Changing a nanobody against an LprI family protein

The target is a lysozyme inhibitor LprI family protein from an unclassified Methylomonas.

Target sequence: MRALFFASLLFSYSRILLAESNCVVPNAHYEDIACAIEAFNSVEGQLNHTYKALFESMGSEDRAKLKEAQLAWVQFRDADTAFAYASSGEEGSLGALISTNHKLDITLERIKQLKGFAMDRTN

Starting nanobody, numbered sequentially along the chain: EVKLVESGGGLVQPGGSLRLSCAASGSTSGLKLMGWYRQTPGKQRDLVADITPSGSTNYGDSVKGRFTISRDNTKNTVYLQMNSLKPEDTAVYYCYGIDDYDKIYWGQGTQVTVSS

Predicted starting complex, target first:
Amino acid sequence: MRALFFASLLFSYSRILLAESNCVVPNAHYEDIACAIEAFNSVEGQLNHTYKALFESMGSEDRAKLKEAQLAWVQFRDADTAFAYASSGEEGSLGALISTNHKLDITLERIKQLKGFAMDRTN
Amino acid sequence: EVKLVESGGGLVQPGGSLRLSCAASGSTSGLKLMGWYRQTPGKQRDLVADITPSGSTNYGDSVKGRFTISRDNTKNTVYLQMNSLKPEDTAVYYCYGIDDYDKIYWGQGTQVTVSS
Repeated sequence: MRALFFASLLFSYSRILLAESNCVVPNAHYEDIACAIEAFNSVEGQLNHTYKALFESMGSEDRAKLKEAQLAWVQFRDADTAFAYASSGEEGSLGALISTNHKLDITLERIKQLKGFAMDRTN
Repeated sequence: EVKLVESGGGLVQPGGSLRLSCAASGSTSGLKLMGWYRQTPGKQRDLVADITPSGSTNYGDSVKGRFTISRDNTKNTVYLQMNSLKPEDTAVYYCYGIDDYDKIYWGQGTQVTVSS
């Protein structure tokens, strides 16, 4: 009976870790702010991986230009997200949802751009 | 780092009321949203309510008119007043917060059981 008690505790932790895995990604903007943020955090990880791979494929002069471009893009992303929030006419979680979905969209577009640069270098 | 601690869950009869509390501690000056999700085992989580520092609120459709979220700015605490409780409200209620860097924080959850 005491072994079942340990399994019960592990089950509780597993439930917490698994609860957010079912967010829908591919076909619509997210309608759940927690899902939108989790999707953005995943996509931000993809962005950083893509950037690092491209960065490491370059010589020092090209790295400096890529870094400058990426820093400018991050500033644009944050400003454009804040503007999307302001222009939505919504406050609270609905405004945050609109702006987070916008941030997700422009981050996915940046990943595509960086992958395009990587393809050009292999040609 | 932000820590969220829920309290106030328990067992209540249908038609009853409960008040949940969520106290935030740590680097709390950057929280742009606080609120509650709920989850029944094996189901997707369900937005209950959330509130901004300025007091703007949002509610899930199933709780509108029955639940009220509020905040005490001096204590970094949000409250969920749950009235006219139904068996369908039975769930683990999780406090959450979102900071200015879009990081989400979750509490440990508090069980609410509505049963005769």

All structures and binding outcomes described here are computed, not measured.

Candidate 1. Problem: Is Ser56Lys + Asp102Ser worth making in the starting binder? Solution: Probably, yes; a gain in binding is predicted. In CDR3, position 102 trades a salt bridge with target Lys103 for hydrogen bonds to target Ser99 and Thr100. In CDR2, Lys56 bonds to the backbone of target Glu91. The pose shifts, bringing binder Lys32 against target Tyr85, Ala96 and Ser99. Neither change can be credited alone, and both enter the template, the best design so far.

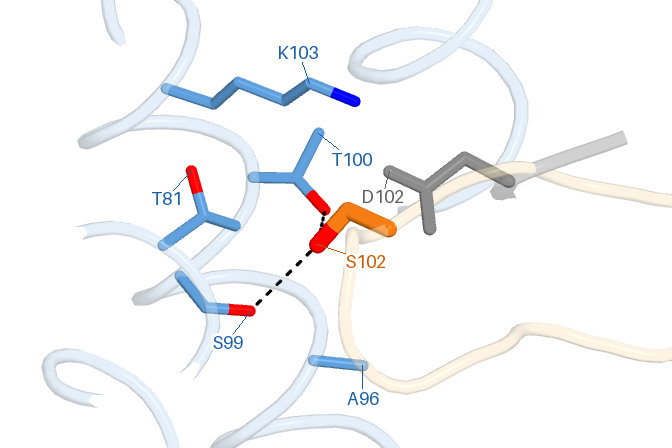
Asp102Ser near target Ser99, Thr100 and Lys103, with the old side chain gray, the new one orange and target residues blue. Here and below, any dashes link polar atoms that lie close in one sampled model; the text counts only contacts that most of the models share.

Candidate 2. Problem: Is Asn58Val + Tyr101Asp harmful or helpful to the complex? Solution: Very harmful, by prediction. In the template, Asn58 only grazes target Ser93, while Tyr101 rests against target Asp78 and Ala82. The candidate has no reliable pose, but placing a carboxylate beside target Asp78 could cause repulsion.

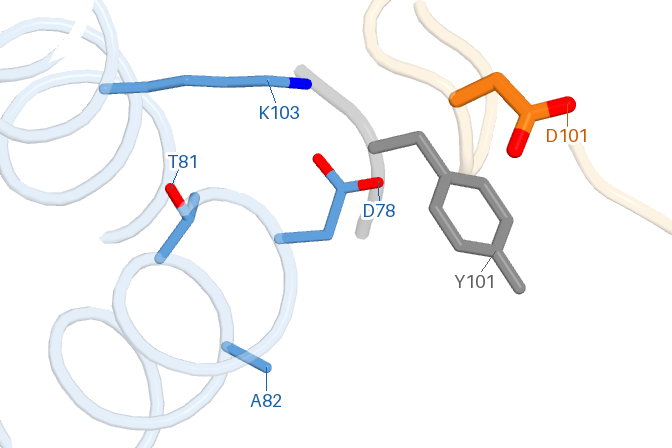
Tyr101Asp beside target Asp78, Ala82 and Lys103.

Candidate 3. Problem: Which direction does binding move with Leu33Ile + Asp100Ser? Solution: Downward, in the model. Binder Leu33 lies against target Gly92 and Ser93, and binder Asp100 brushes target Thr81 and Ala82. Isoleucine branches closer to the backbone and may fit less well, though no dependable structure emerges to show this.

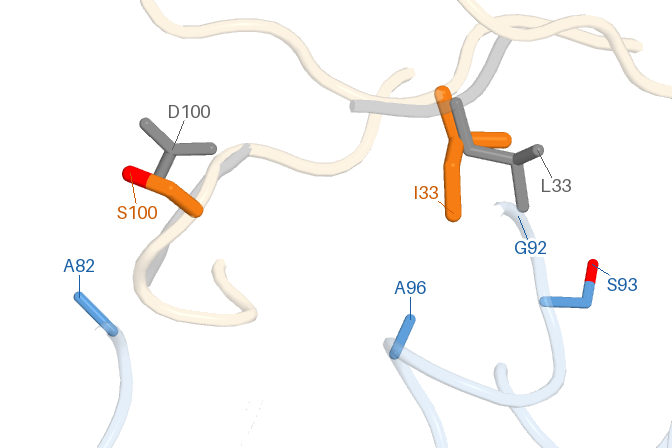
Leu33Ile + Asp100Ser with target Ala82, Gly92 and Ser93.

Candidate 4. Problem: Is Ser54Pro an improvement or a regression over the template? Solution: A predicted regression. Proline has no hydroxyl, and the serine's hydrogen bond to target Glu91 disappears. The binder moves, also losing Thr52's bond to that glutamate and Lys32's contacts with target Ala96 and Ser99. These CDR2 bonds probably help hold the pose.

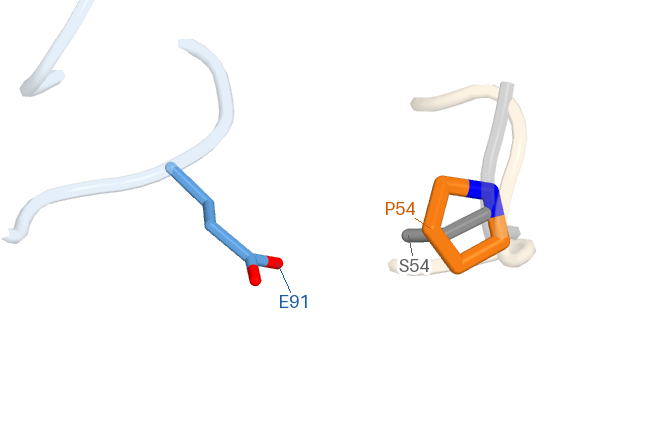
Ser54Pro beside target Glu91.

Candidate 5. Problem: Is Tyr101His worth making? Solution: Probably not; binding is predicted to fall. The backbone hydrogen bond to target Lys103 survives, but the smaller, more polar ring no longer covers target Asp78 and Ala82. Binder Lys32 also lets go of target Ala96 and Ser99, so the cost may extend beyond one position.

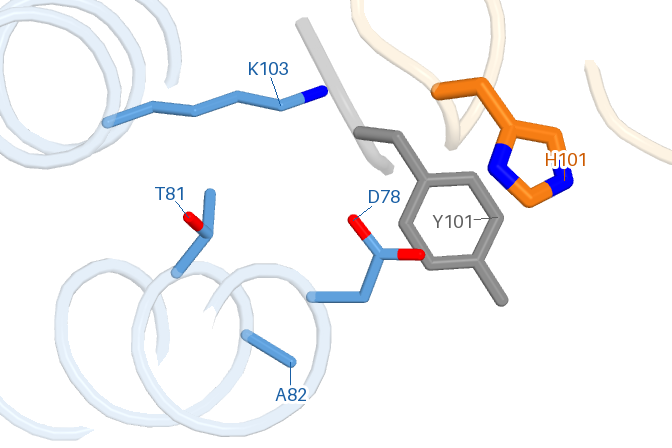
Tyr101His near target Asp78, Ala82 and Lys103.

Candidate 6. Problem: Does Lys56Gly + Tyr101Met harm or help the complex? Solution: It is predicted to harm it. Binder Gly56 loses the lysine's bond to the backbone of target Glu91, and Met101 makes no lasting contact to replace the tyrosine's. The pose shifts and binder Lys32 leaves its target partners. Either change could be responsible.

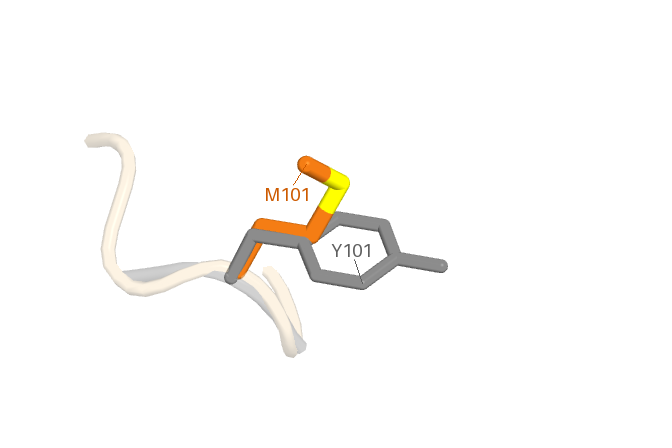
Tyr101Met, with the old binder laid onto the new pose and no target residue near enough to draw.

Candidate 7. Problem: Which way does binding move with Thr52Tyr + Ile104Phe? Solution: Sharply downward, by prediction. In the template, Thr52 hydrogen-bonds to target Glu91, and Ile104 sits against target Ala34 and Ile37. Aromatic rings may be too bulky for these sites, but the candidate cannot be placed with confidence.

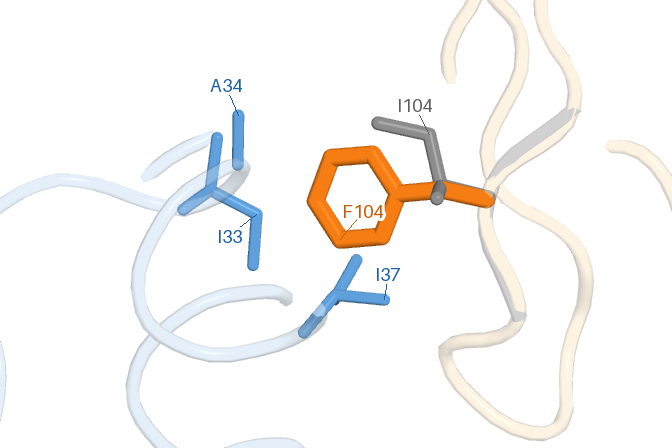
Ile104Phe near target Ile33, Ala34 and Ile37, with the candidate laid onto the earlier pose.

Candidate 8. Problem: Is Lys32Gln + Tyr101His an improvement or a regression? Solution: A large predicted regression, with no trustworthy pose. The template's Lys32 lies along target Tyr85 and Ala96 and bonds to target Ser99. Histidine alone costs less in candidate 5, which suggests that glutamine adds to the damage, perhaps by offering less nonpolar surface.

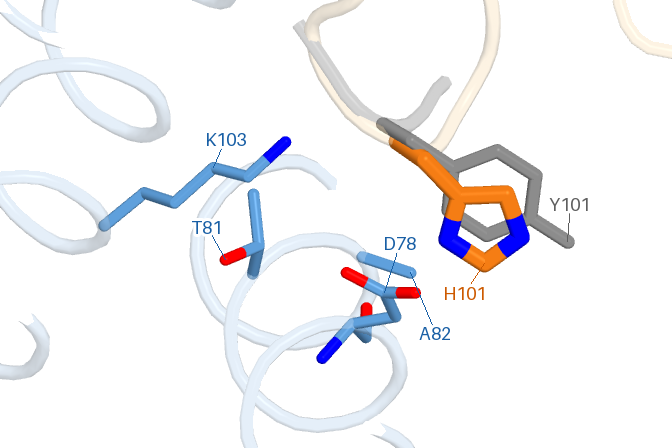
Tyr101His with target Asp78, Thr81, Ala82 and Lys103.

Candidate 9. Problem: Is Asp50His + Tyr101Gly worth making? Solution: Probably not; binding is predicted to fall steeply. The changes remove the carboxylate that bonds to target Ser93 and the ring that covers target Asp78 and Ala82. Glycine may also loosen CDR3, although the new arrangement is too uncertain to interpret.

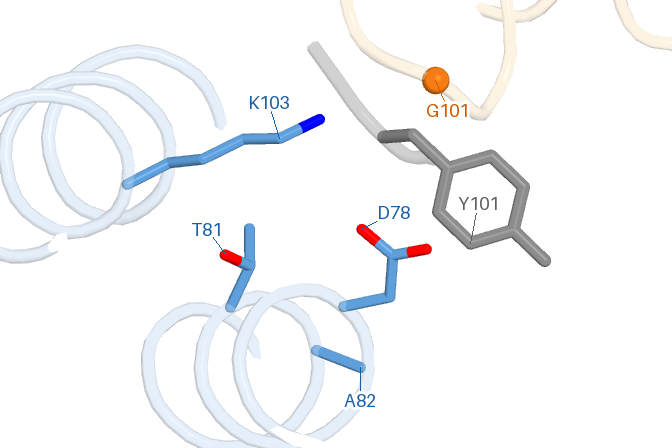
Tyr101Gly near target Asp78, Ala82 and Lys103.

Candidate 10. Problem: Is Lys32Ile + Tyr101Ile harmful or helpful? Solution: Helpful, in the model. Binder Ile32 stays against target Tyr85 and Ala96 but cannot bond to target Ser99. Binder Ile101 keeps the contact with target Asp78 and the backbone bond to target Lys103, giving up target Ala82. The pose shifts, and binder Asp50 loses its bond to target Ser93. Compact nonpolar side chains may fit well enough to outweigh these losses. The pair joins the template.

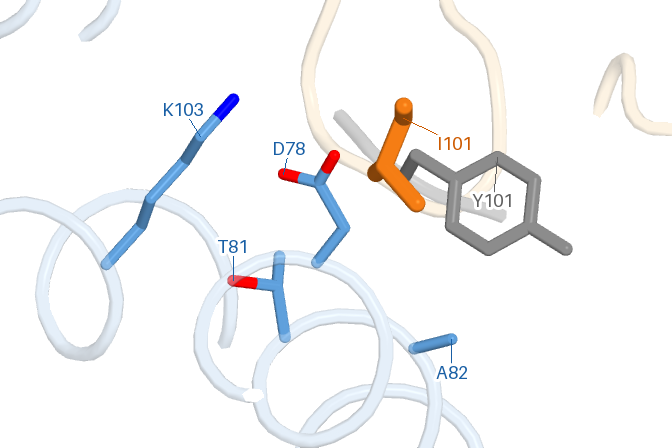
Tyr101Ile beside target Asp78, Ala82 and Lys103.

Candidate 11. Problem: Which direction does binding take with Ile32Tyr + Ile101Gln? Solution: Far downward, as computed. One isoleucine, against target Tyr85 and Ala96, becomes bulkier; the other, against target Asp78, becomes polar. Disrupted packing is a plausible cause, but no reliable pose is available to check it.

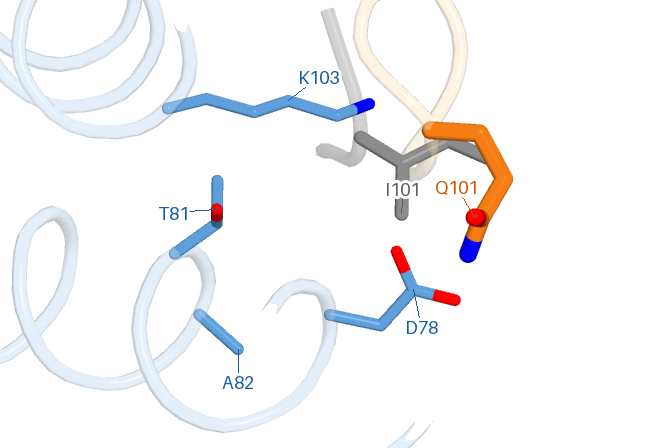
Ile101Gln near target Asp78, Ala82 and Lys103.

Candidate 12. Problem: Is Ser54Gly + Ile104Tyr an improvement or a regression? Solution: A regression is expected. Binder Tyr104 keeps target Ile37 and trades target Ala34 for a hydrogen bond to target Asn41, while binder Ser102 gains one to the backbone of target Thr100. However, binder positions 52 and 54 both release target Glu91. The new bonds apparently fail to compensate.

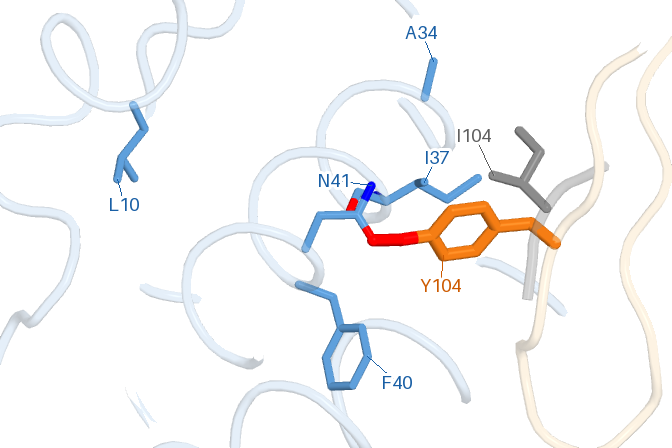
Ile104Tyr among target Ala34, Ile37 and Asn41.

Candidate 13. Problem: Is Ile32Tyr + Asn58Gln worth making? Solution: Probably not; a large loss of binding is predicted. Binder Gln58 turns a glancing contact with target Ser93 into a hydrogen bond, but Tyr32 holds only target Tyr85, losing Ala96, and binder Thr52 packs less against target Glu91. Both candidates carrying Tyr32 fare badly, which casts suspicion on the ring without isolating it.

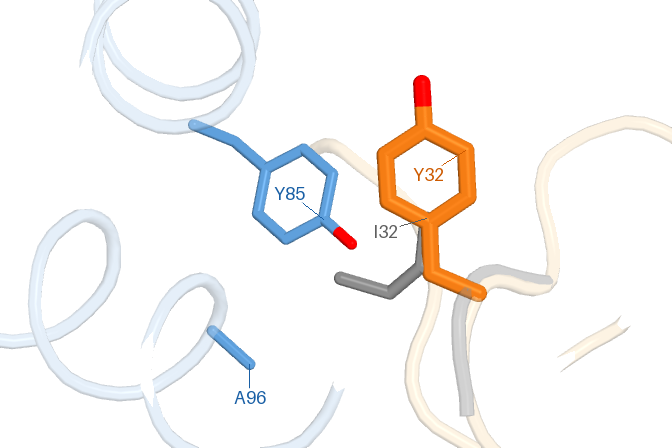
Ile32Tyr beside target Tyr85 and Ala96.

Candidate 14. Problem: Is Ile32Asp + Ser102Asn harmful or helpful? Solution: Very harmful, by prediction, and the pose is unresolved. A charge at binder position 32 probably suits target Tyr85 and Ala96 poorly, since burying it means stripping away water. Asparagine may also disturb the serine's hydrogen bond to target Thr100.

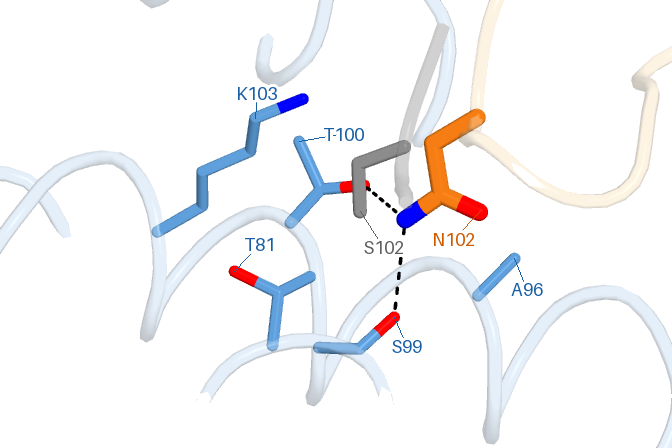
Ser102Asn near target Ser99, Thr100 and Lys103.

Candidate 15. Problem: Which way does binding move with Ser54His + Ser102Gln? Solution: Downward, in the model. Binder His54 merely brushes target Glu91, where serine forms a hydrogen bond, and position 102 switches its bond from target Thr100 to Ser99. Binder Asn58 gains a bond to target Ser93, but Ile32 loses target Ala96. Small hydroxyl side chains may fit these sites better.

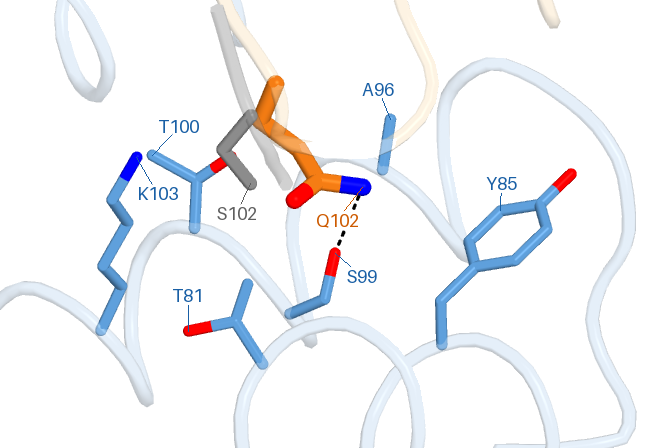
Ser102Gln with target Ala96, Ser99 and Thr100.

Candidate 16. Problem: Is Ile101Leu + Ile104Phe an improvement or a regression? Solution: A large predicted regression. Binder Leu101 keeps the isoleucine's contacts, whereas Phe104 exchanges target Ala34 for Thr100, and binder Ile98 loses target Ile37. As in candidates 7 and 12, a ring at 104 may be too large, though it is never tested alone.

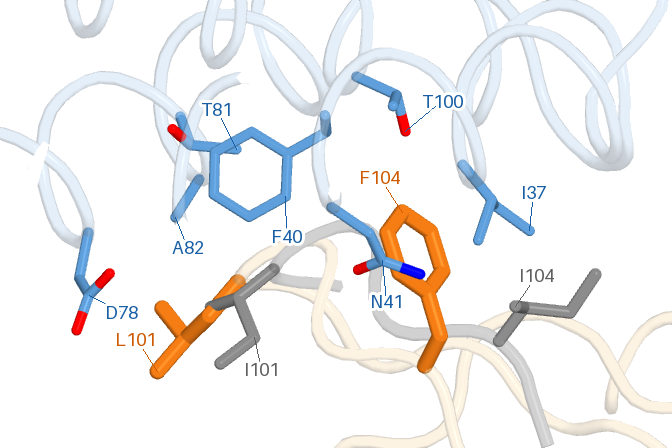
Ile101Leu + Ile104Phe near target Ile37, Asp78 and Thr100.

Candidate 17. Problem: Is Asp100Tyr worth making? Solution: Not for binding; little difference is expected. Tyrosine still rests against target Ala82, although the hydrogen bond between the two backbones is lost. The position seems to tolerate this exchange, and the template keeps Asp100.

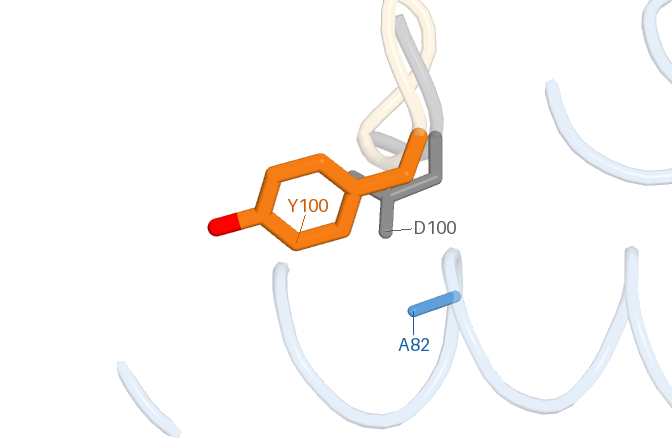
Asp100Tyr beside target Ala82.

Candidate 18. Problem: Is Ile98Val harmful or helpful? Solution: Helpful, by prediction. One carbon smaller, this CDR3 side chain stays against target Ile37 but no longer reaches target Ile33. The contacts alone do not explain the gain; relief of crowding is one possibility. Val98 enters the template.

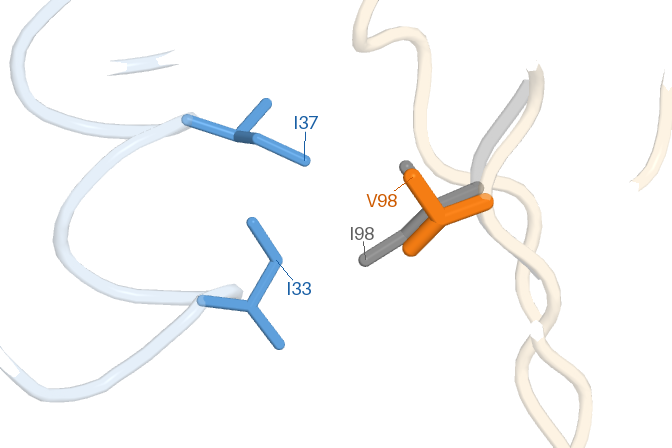
Ile98Val near target Ile33 and Ile37.

Candidate 19. Problem: Which direction does binding move with Ile101Phe? Solution: Downward, as computed. Phenylalanine retains the contacts with target Asp78 and Lys103 and adds target Ala82, while binder Ser102 gains a bond to target Ser99. These added contacts leave the decline unexplained, and the template keeps Ile101.

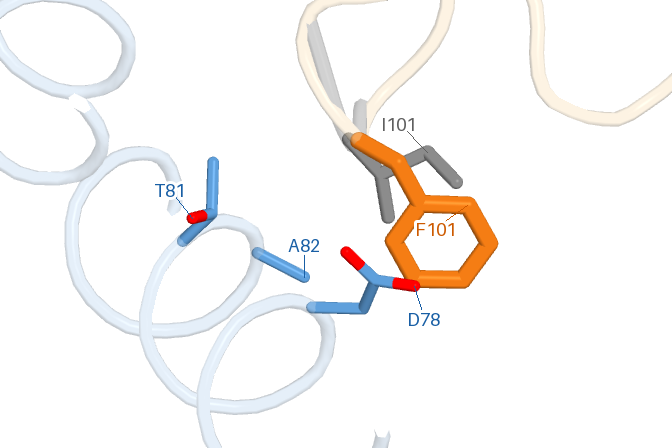
Ile101Phe beside target Asp78, Thr81 and Ala82.

The best design overall is candidate 18, carrying Lys32Ile + Ser56Lys + Ile98Val + Tyr101Ile + Asp102Ser. It is predicted to bind far better than the start, with moderate confidence in its interface.

Final sequence: EVKLVESGGGLVQPGGSLRLSCAASGSTSGLILMGWYRQTPGKQRDLVADITPSGKTNYGDSVKGRFTISRDNTKNTVYLQMNSLKPEDTAVYYCYGVDDISKIYWGQGTQVTVSS

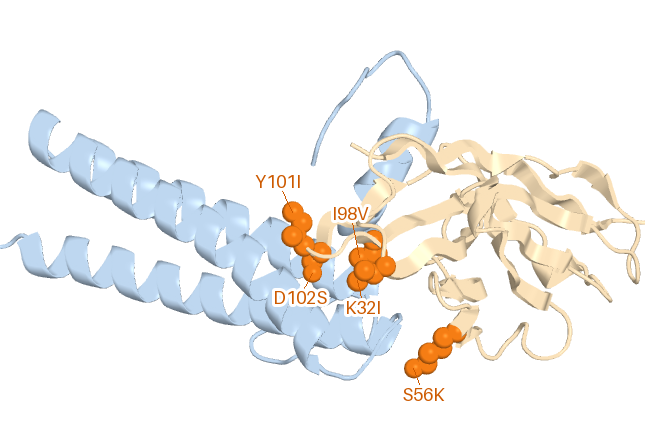
The final complex, with the target pale blue, the binder pale orange and side chains that differ from the start as orange spheres.

Against this target's helices, the predictions favor compact nonpolar binder residues: Ile32 on target Tyr85 and Ala96, Val98 on target Ile37, Ile104 on target Ala34 and Ile37, and Ile101 on target Asp78, with its backbone bonded to target Lys103. They favor small hydroxyl groups at polar sites, with binder Thr52 and Ser54 bonding to target Glu91, alongside binder Lys56, and binder Ser102 bonding to target Thr100.

The favored design also keeps Leu33 against target Gly92 and Ser93. Its framework contacts are never varied: binder Tyr37 meets target Asp32 and Ala34, Gln44 meets target Asn22, Arg45 pairs with target Glu38, and Trp106 rests on target Ala34.

The predictions argue against losing the CDR2 hydrogen bonds to target Glu91 or replacing binder Ile101 with a ring or a polar group. On the evidence of paired changes, they also disfavor aromatics at binder positions 32 and 104 and an acid at 32. A side chain's fit appears to matter more than how many contacts it adds.